# Mutations in an antibody Fv directed at 4-carboxymuconolactone decarboxylase

The target is a bacterial 4-carboxymuconolactone decarboxylase.

Target sequence: MSDTPSAARKAFGDIAPAMAEYSDKVLFGDVWERPELSPRDRSLITVSSLISLYRTNELGFHIRKGLENGVTREEIIEVITHLAFYSGWPTASTALTIARGVFDEAKP

Starting heavy and light chains, each numbered sequentially: VH: QVQLQHSGGGLEQPGGSLRISCAASGFDISTLSSSWVRQAPGKGLQWVSTIRPLRDETHYADSVRGRFTVSRDTSKNMVYLQMNSLRVEDTALYYCVKRRTFFEFWGQGTLVTVSS VL: DIQMTQSPATLSVSPGETVTLSCRASQSIKGVIAWYRHKAGQAPMILVSGPSYLYSGAPARFSGSGYGTEFTLTITSLQSEDFAVYYCLQRYSGVWTFGQGTKVEVK

Co-folded model of the target and the binder:
Amino acid sequence: MSDTPSAARKAFGDIAPAMAEYSDKVLFGDVWERPELSPRDRSLITVSSLISLYRTNELGFHIRKGLENGVTREEIIEVITHLAFYSGWPTASTALTIARGVFDEAKP
Amino acid sequence: QVQLQHSGGGLEQPGGSLRISCAASGFDISTLSSSWVRQAPGKGLQWVSTIRPLRDETHYADSVRGRFTVSRDTSKNMVYLQMNSLRVEDTALYYCVKRRTFFEFWGQGTLVTVSS
Amino acid sequence: DIQMTQSPATLSVSPGETVTLSCRASQSIKGVIAWYRHKAGQAPMILVSGPSYLYSGAPARFSGSGYGTEFTLTITSLQSEDFAVYYCLQRYSGVWTFGQGTKVEVK
């Protein structure tokens, strides 16, 4: 039986299967499904947190998920611009580089 | 390749019961929410039910609440819809859907007909 | 519940034309919308969401736009496989609702 593994299972499922299970079942399968915040609002919060904590490995995935969930490219850039003044200029500069990479995936 | 294979379906009388099922291949249903979406003849798409992977939490459209039960068997990679107290308006093509935010991965559907 | 109203109900067009389909939400869904193409005898296919994010399996001739309550799907250079029914879906709330559909048919 072949499966298409989730991002968490690809990243660390071989050495940390419980972590991959929690990511899939609890984080994406439950927390992201709760109606108190829309998928868009959850993406804004998540992207902002990853930028501010300098989590570059996860940021591109969540910028793309944000675009799927109703966050615009202009809003992503505005979040980064805003956070330059709260989370640091080099952090924001790195986030712009990552965002450009995500935006360029969709160029014709 | 990600696939959702339907089984069950058929003809039933009003007030009767039927179970339909969906087998997943190419991914593990234990990790994503599964949904049922239906289309009655000549009508549009309608969400029916969802089962979340954590604690098998279930949600239903008002039109089926109390009559339909969604469940799953993760060891067999199967999702089920138990339909009780069937009505003529439950006649539809029923799709099994694996989802993230929206309804992204669809099976081919199974027909349920409710008539006397 | 959030109502999704699509217009027009039916659109008769020729291959190669550019068409625009509309979807209106009864209250703001900000951008938490997806569009589907449903060809007879096949499963529905997701095209765009958010609304301008194009899914990798969807043809580039599809584009989505809008925010708040008013949304459009545009199909440039309409192909034979595009004669189908199109649905919008909101996932802003905890209850998922489809529009009633727009049928695109050959003139």

All structures and binding effects described here are computed estimates that await experimental confirmation.

## Round 1: light S49R and Y92F

Light Ser49, a framework residue, hydrogen-bonds to the backbone of target Glu68, and light Tyr92 in CDR-L3 rests against target Ser38. Carrying S49R and Y92F, the binder is predicted to attach far less firmly than the starting design.

No reliable bound structure emerges. Arginine may be too bulky to replace a serine so near the target backbone, although removing the tyrosine hydroxyl could also matter.

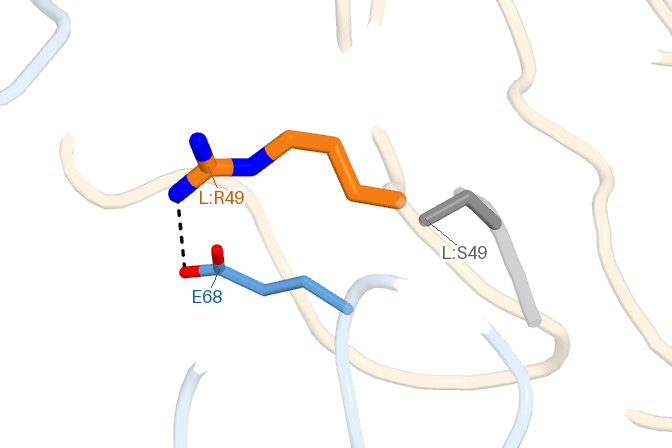
Light S49R is shown beside target Glu68, with the old side chain gray, the new one orange and the target blue. Dashes in these pictures mark polar contacts in a single prediction; the description keeps to bonds found in a majority of the models.

## Round 2: heavy G26H and light G31N

The backbone of heavy Gly26 in CDR-H1 hydrogen-bonds with target Thr4, while light Gly31 in CDR-L1 grazes target Asn69 and Gly70. The variant with G26H and G31N has much weaker computed binding than the running best.

Its placement on the target is uncertain. Either site may need glycine's small size or backbone freedom.

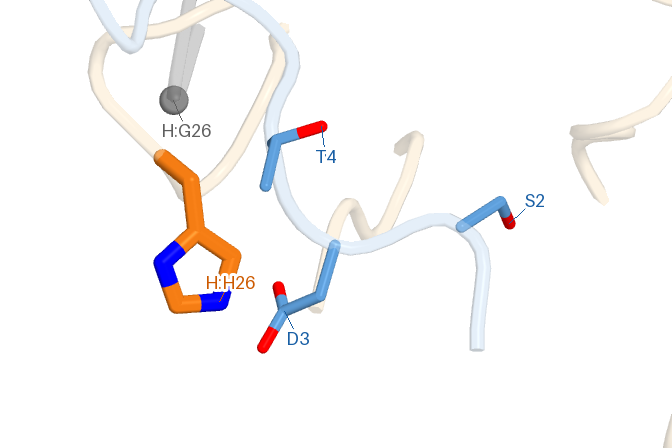
Heavy G26H is shown with target Ser2, Asp3 and Thr4.

## Round 3: heavy G26Y and S33D, light Y55F

Heavy Gly26 bonds to target Thr4, heavy Ser33 in CDR-H1 brushes target Gly29 and Glu33, and light Tyr55 in CDR-L2 just reaches target Glu68. Together, G26Y, S33D and Y55F are expected to leave the binder holding the target less tightly.

Heavy Tyr26 trades the Thr4 bonds for packing against target Asp3, light Phe55 lies against target Glu68, and heavy Thr101 shifts its hydrogen bond from target Asn69 to Glu68. Heavy Asp33 places a negative charge beside target Glu33, a plausible source of repulsion.

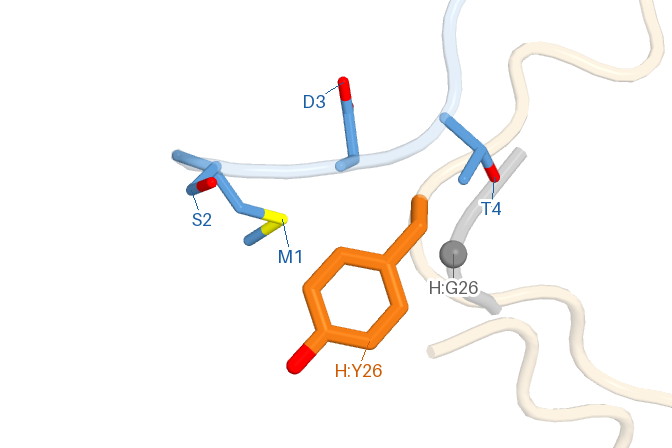
Heavy G26Y is shown with target Met1 through Thr4.

## Round 4: heavy R100A and F102L

In CDR-H3, heavy Arg100 and Phe102 make marginal contact with target Glu33 and Glu68, respectively. After R100A and F102L, predicted binding deteriorates sharply.

The complex cannot be modeled with confidence. Such slight contacts do not explain the loss, but these large side chains may support the loop's shape.

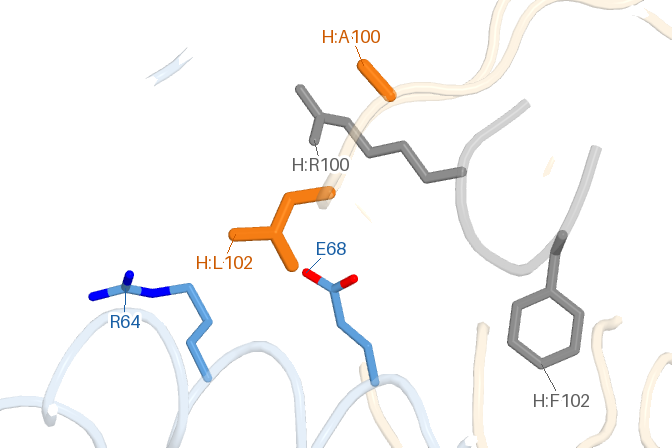
Heavy R100A and F102L are overlaid on the earlier pose, with target Arg64 and Glu68.

## Round 5: heavy T31S and light S93G

Heavy Thr31 in CDR-H1 sits against target Asp24, whereas light Ser93 in CDR-L3 has no consistent target contact. When modeled, T31S and S93G appear to impair binding.

Heavy Ser31 still meets Asp24, but backbone hydrogen bonds from heavy Phe27 to target Asp3 and from light Gly50 to target Glu68 disappear. The smaller residues may loosen the loops and alter the fit indirectly.

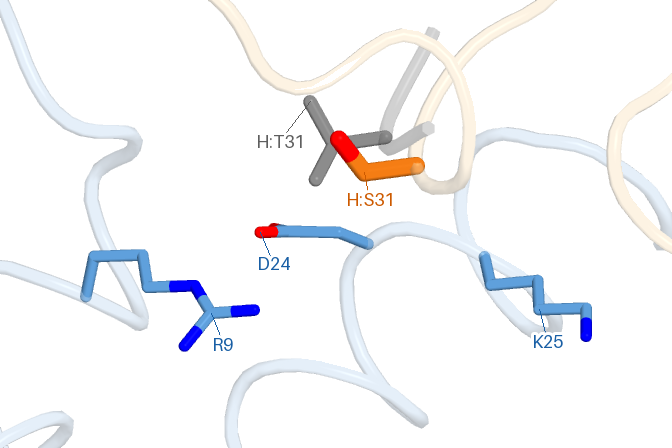
Heavy T31S is shown with target Arg9, Asp24 and Lys25.

## Round 6: heavy R55Y and F102Y, light K30R

Heavy Arg55 in CDR-H2 skims target Asp30, heavy Phe102 skims target Glu68, and light Lys30 in CDR-L1 lies against the like-charged target Arg40. With R55Y, F102Y and K30R, the binder is predicted to attach much less firmly, so the starting design remains the running best.

No dependable pose is available. The mutations remove a positive charge near target Asp30 and leave one near target Arg40, which may be electrostatically unfavorable.

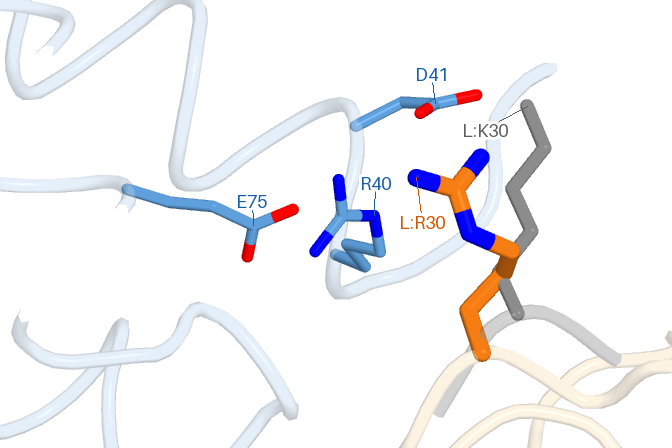
Light K30R is shown with target Arg40, Asp41 and Glu75.

## Round 7: heavy S33K and light Y55R

Heavy Ser33 only brushes target Gly29 and Glu33, as light Tyr55 does target Glu68. For the variant with S33K and Y55R, computed binding is stronger than that of the running best, and both mutations are carried forward.

Heavy Lys33 forms a salt bridge with target Glu33 and a hydrogen bond to the backbone of target Phe28. Light Arg55 lies along target Glu68 and forms a salt bridge with it. Elsewhere, light Arg91 gains contact with target Pro39, and heavy Phe27 loses its bond to target Asp3. Long, positive side chains probably help by reaching the target's carboxylates, although neither mutation is tested alone.

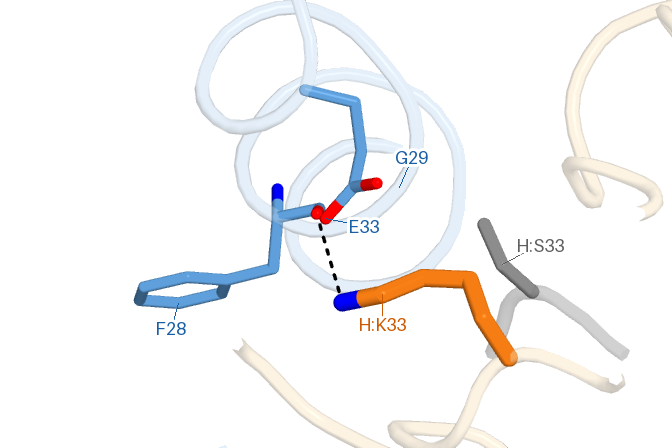
Heavy S33K is shown with target Phe28, Gly29 and Glu33.

## Round 8: heavy S30Q and K33H

Heavy Ser30 in CDR-H1 lightly contacts target Ser6 and Asp24, and heavy Lys33 engages target Phe28 and Glu33. By prediction, S30Q and K33H leave the binder less tightly bound.

Heavy Gln30 merely grazes target Lys25. Heavy His33 rests against target Gly29 and Glu33 without the salt bridge or backbone bond, probably because histidine is shorter than lysine and mostly uncharged.

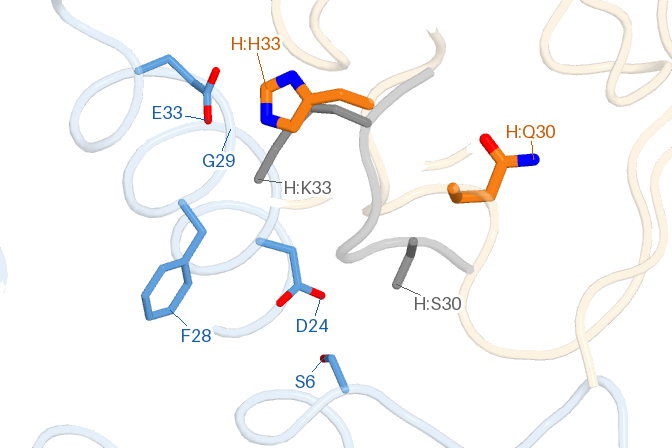
Heavy K33H and S30Q are shown with target Ser6, Asp24, Phe28, Gly29 and Glu33.

## Round 9: heavy G26N and T101F, light Y53V

Heavy Gly26 now scarcely meets target Thr4. Heavy Thr101 in CDR-H3 fits against target Pro39 and Asn69, hydrogen-bonding to the latter, and light Tyr53 in CDR-L2 covers target Arg64, Leu67 and Glu68. Following G26N, T101F and Y53V, modeled binding deteriorates greatly.

The new contacts cannot be assigned reliably. Phenylalanine may crowd the threonine site and cannot supply its hydrogen bond, while valine probably covers less surface than tyrosine.

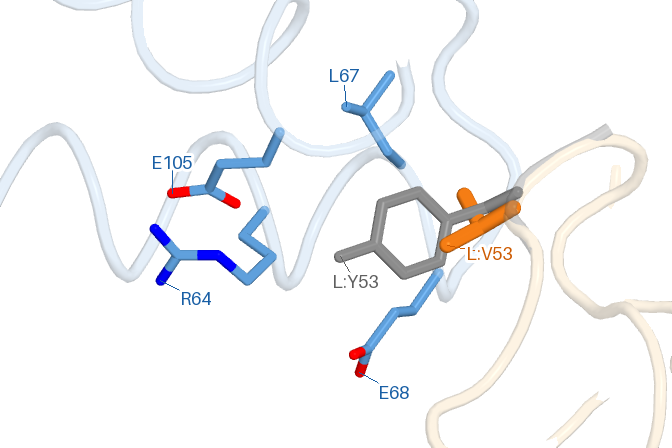
Light Y53V is overlaid on the earlier pose, with target Arg64, Leu67, Glu68 and Glu105.

## Round 10: heavy L54F and E57H, light G94R

In CDR-H2, heavy Leu54 contacts target Val26 and Asp30, and heavy Glu57 sits near that same negative aspartate. Light Gly94 in CDR-L3 just reaches target Pro35. Modeled together, L54F, E57H and G94R appear to enhance binding, and all three join the running best.

Heavy Phe54 keeps leucine's partners, heavy His57 makes no persistent contact, and light Arg94 settles against target Pro35. Heavy Lys33 also gains contact with target Gly29. Relief of charge repulsion and fuller packing could both contribute.

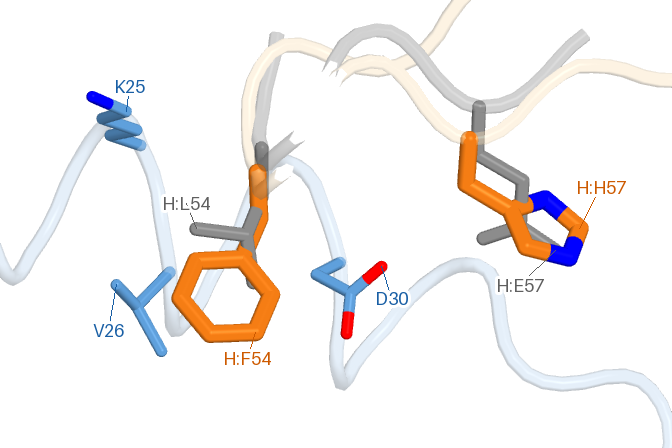
Heavy L54F and E57H are shown with target Lys25, Val26 and Asp30.

## Round 11: heavy F54R and light V32T

Heavy Phe54 lies against target Val26 and Asp30, and light Val32 in CDR-L1 against target Pro39. Carrying F54R and V32T, the binder is expected to attach far less firmly.

Heavy Arg54 contacts target Lys25 and Val26 and gains a salt bridge with Asp30. Light Thr32 leaves Pro39 and only skims target Arg40, Asn69 and Gly70. Poorer nonpolar packing at either site may outweigh the new charge pair.

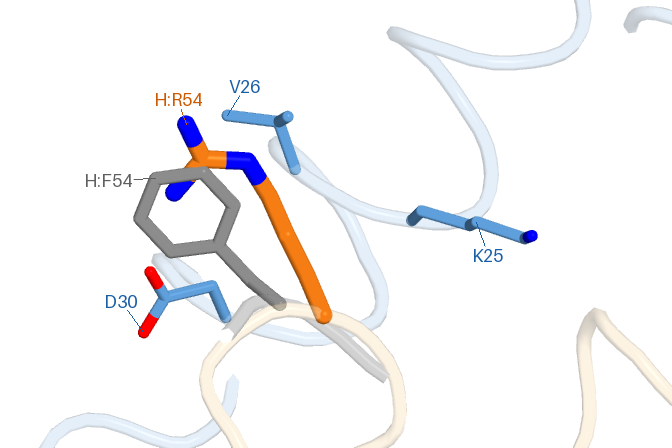
Heavy F54R is shown with target Lys25, Val26 and Asp30.

## Round 12: heavy F27M and T101V, light R91G

Heavy Phe27 in CDR-H1 grazes target Asp3, and heavy Thr101 engages target Pro39 and Asn69. Light Arg91 in CDR-L3 also contacts Pro39 and forms a salt bridge with target Glu33. The variant with F27M, T101V and R91G shows much weaker predicted binding than the running best.

Its bound arrangement is unresolved. Glycine cannot form the salt bridge, nor valine the side-chain hydrogen bond, and either loss could be costly.

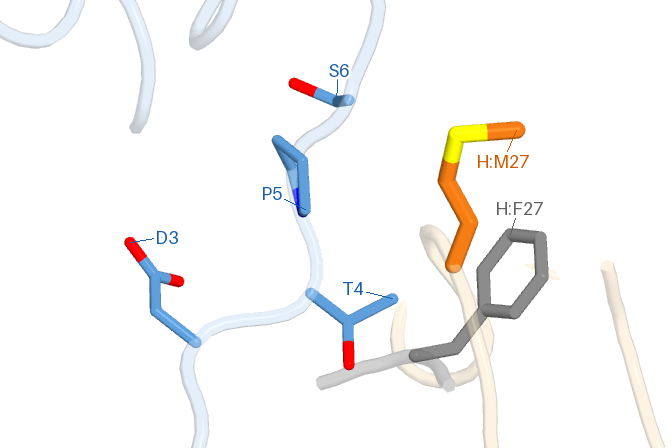
Heavy F27M is shown with target Asp3, Thr4, Pro5 and Ser6.

## Round 13: heavy S30Y and R99M

Heavy Ser30 now brushes target Lys25, while heavy Arg99 in CDR-H3 forms a salt bridge with target Glu33. S30Y and R99M are predicted to leave the binder far less tightly bound.

Neither new residue holds a steady target contact. Heavy Lys33 loses target Phe28 and Gly29, and heavy Pro53 loses target Lys25, although light Lys30 gains a salt bridge with target Asp41. Removing arginine's charge may unsettle the interface around Glu33, but the bulky tyrosine could share responsibility.

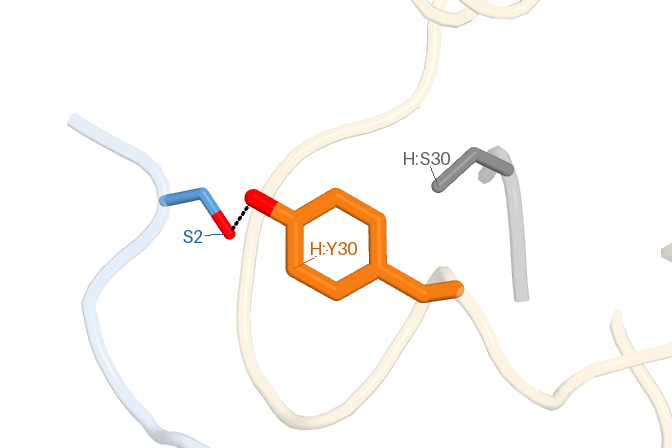
Heavy S30Y is shown with target Ser2, with the earlier binder overlaid on the new pose.

## Round 14: heavy K33R and T101V, light Y53P

Heavy Lys33 engages target Phe28, Gly29 and Glu33, heavy Thr101 meets target Pro39 and Asn69, and light Tyr53 covers target Arg64, Leu67 and Glu68. After K33R, T101V and Y53P, computed binding deteriorates severely.

Heavy Arg33 preserves lysine's interactions, but heavy Val101 hardly reaches Asn69 and light Pro53 has no stable contact. These losses seem the likelier cause, and a new salt bridge between heavy Arg100 and target Glu68 does not compensate.

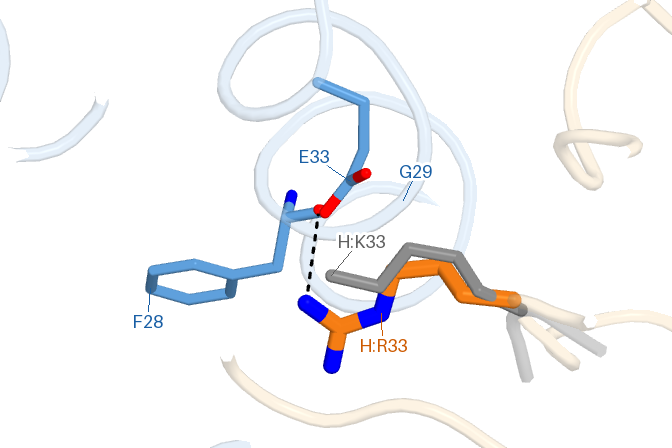
Heavy K33R is shown with target Phe28, Gly29 and Glu33.

## Round 15: heavy T31S and T101I

Heavy Thr31 rests against target Asp24 and Lys25, and heavy Thr101 contacts target Pro39 while hydrogen-bonding to Asn69. In the model, T31S and T101I appear to impair binding.

Heavy Ser31 retains only Asp24, and heavy Ile101 only Pro39. Threonine may suit both sites, supplying a methyl group for packing at the first and a hydroxyl at the second.

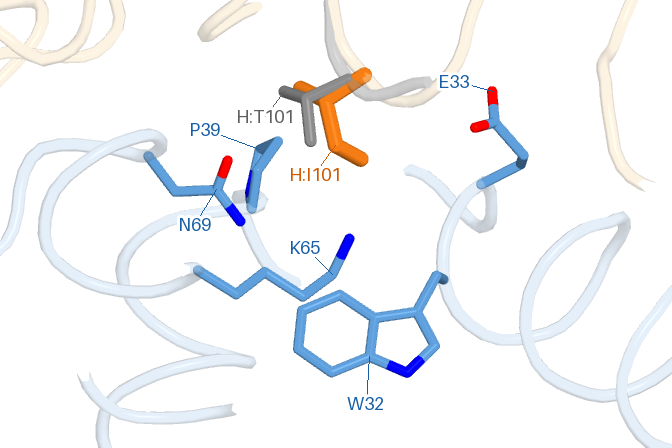
Heavy T101I is shown with target Trp32, Glu33, Pro39, Lys65 and Asn69.

## Final design: heavy S33K, L54F and E57H, light Y55R and G94R

The best design combines the mutations of rounds 7 and 10. Its predicted binding is far better than that of the starting design, and its interface is modeled with moderate confidence.

Final sequences: VH: QVQLQHSGGGLEQPGGSLRISCAASGFDISTLKSSWVRQAPGKGLQWVSTIRPFRDHTHYADSVRGRFTVSRDTSKNMVYLQMNSLRVEDTALYYCVKRRTFFEFWGQGTLVTVSS VL: DIQMTQSPATLSVSPGETVTLSCRASQSIKGVIAWYRHKAGQAPMILVSGPSYLRSGAPARFSGSGYGTEFTLTITSLQSEDFAVYYCLQRYSRVWTFGQGTKVEVK

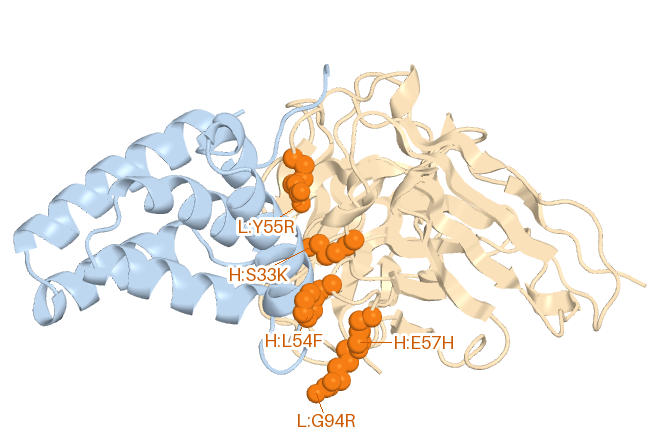
The final complex is shown with the target pale blue, the binder pale orange and the side chains that differ from the start as orange spheres.

## What the predictions favor

Because every round combines mutations, preferences at single positions are inferences. The predictions favor long, positive side chains facing the target's glutamates: heavy Lys33, heavy Arg99 and light Arg91 around target Glu33, and light Arg55 at target Glu68. Heavy Arg52 similarly pairs with target Asp30.

They also favor nonpolar or aromatic packing, with heavy Phe54 on target Val26, light Val32 on target Pro39, and light Tyr53 across target Arg64, Leu67 and Glu68. Light Arg94 adds contact with target Pro35. Small hydroxyl-bearing residues suit other sites: heavy Thr101 at target Asn69, heavy Thr31 at target Asp24 and Lys25, and light Ser49 at the backbone of target Glu68.

The predictions argue against acidic residues at heavy positions 33 and 57, removing the positive charges around target Glu33, and trading established packing for an extra salt bridge. Lightly contacting positions also call for caution, since every variant replacing heavy Gly26 or Phe102 is predicted to bind more weakly.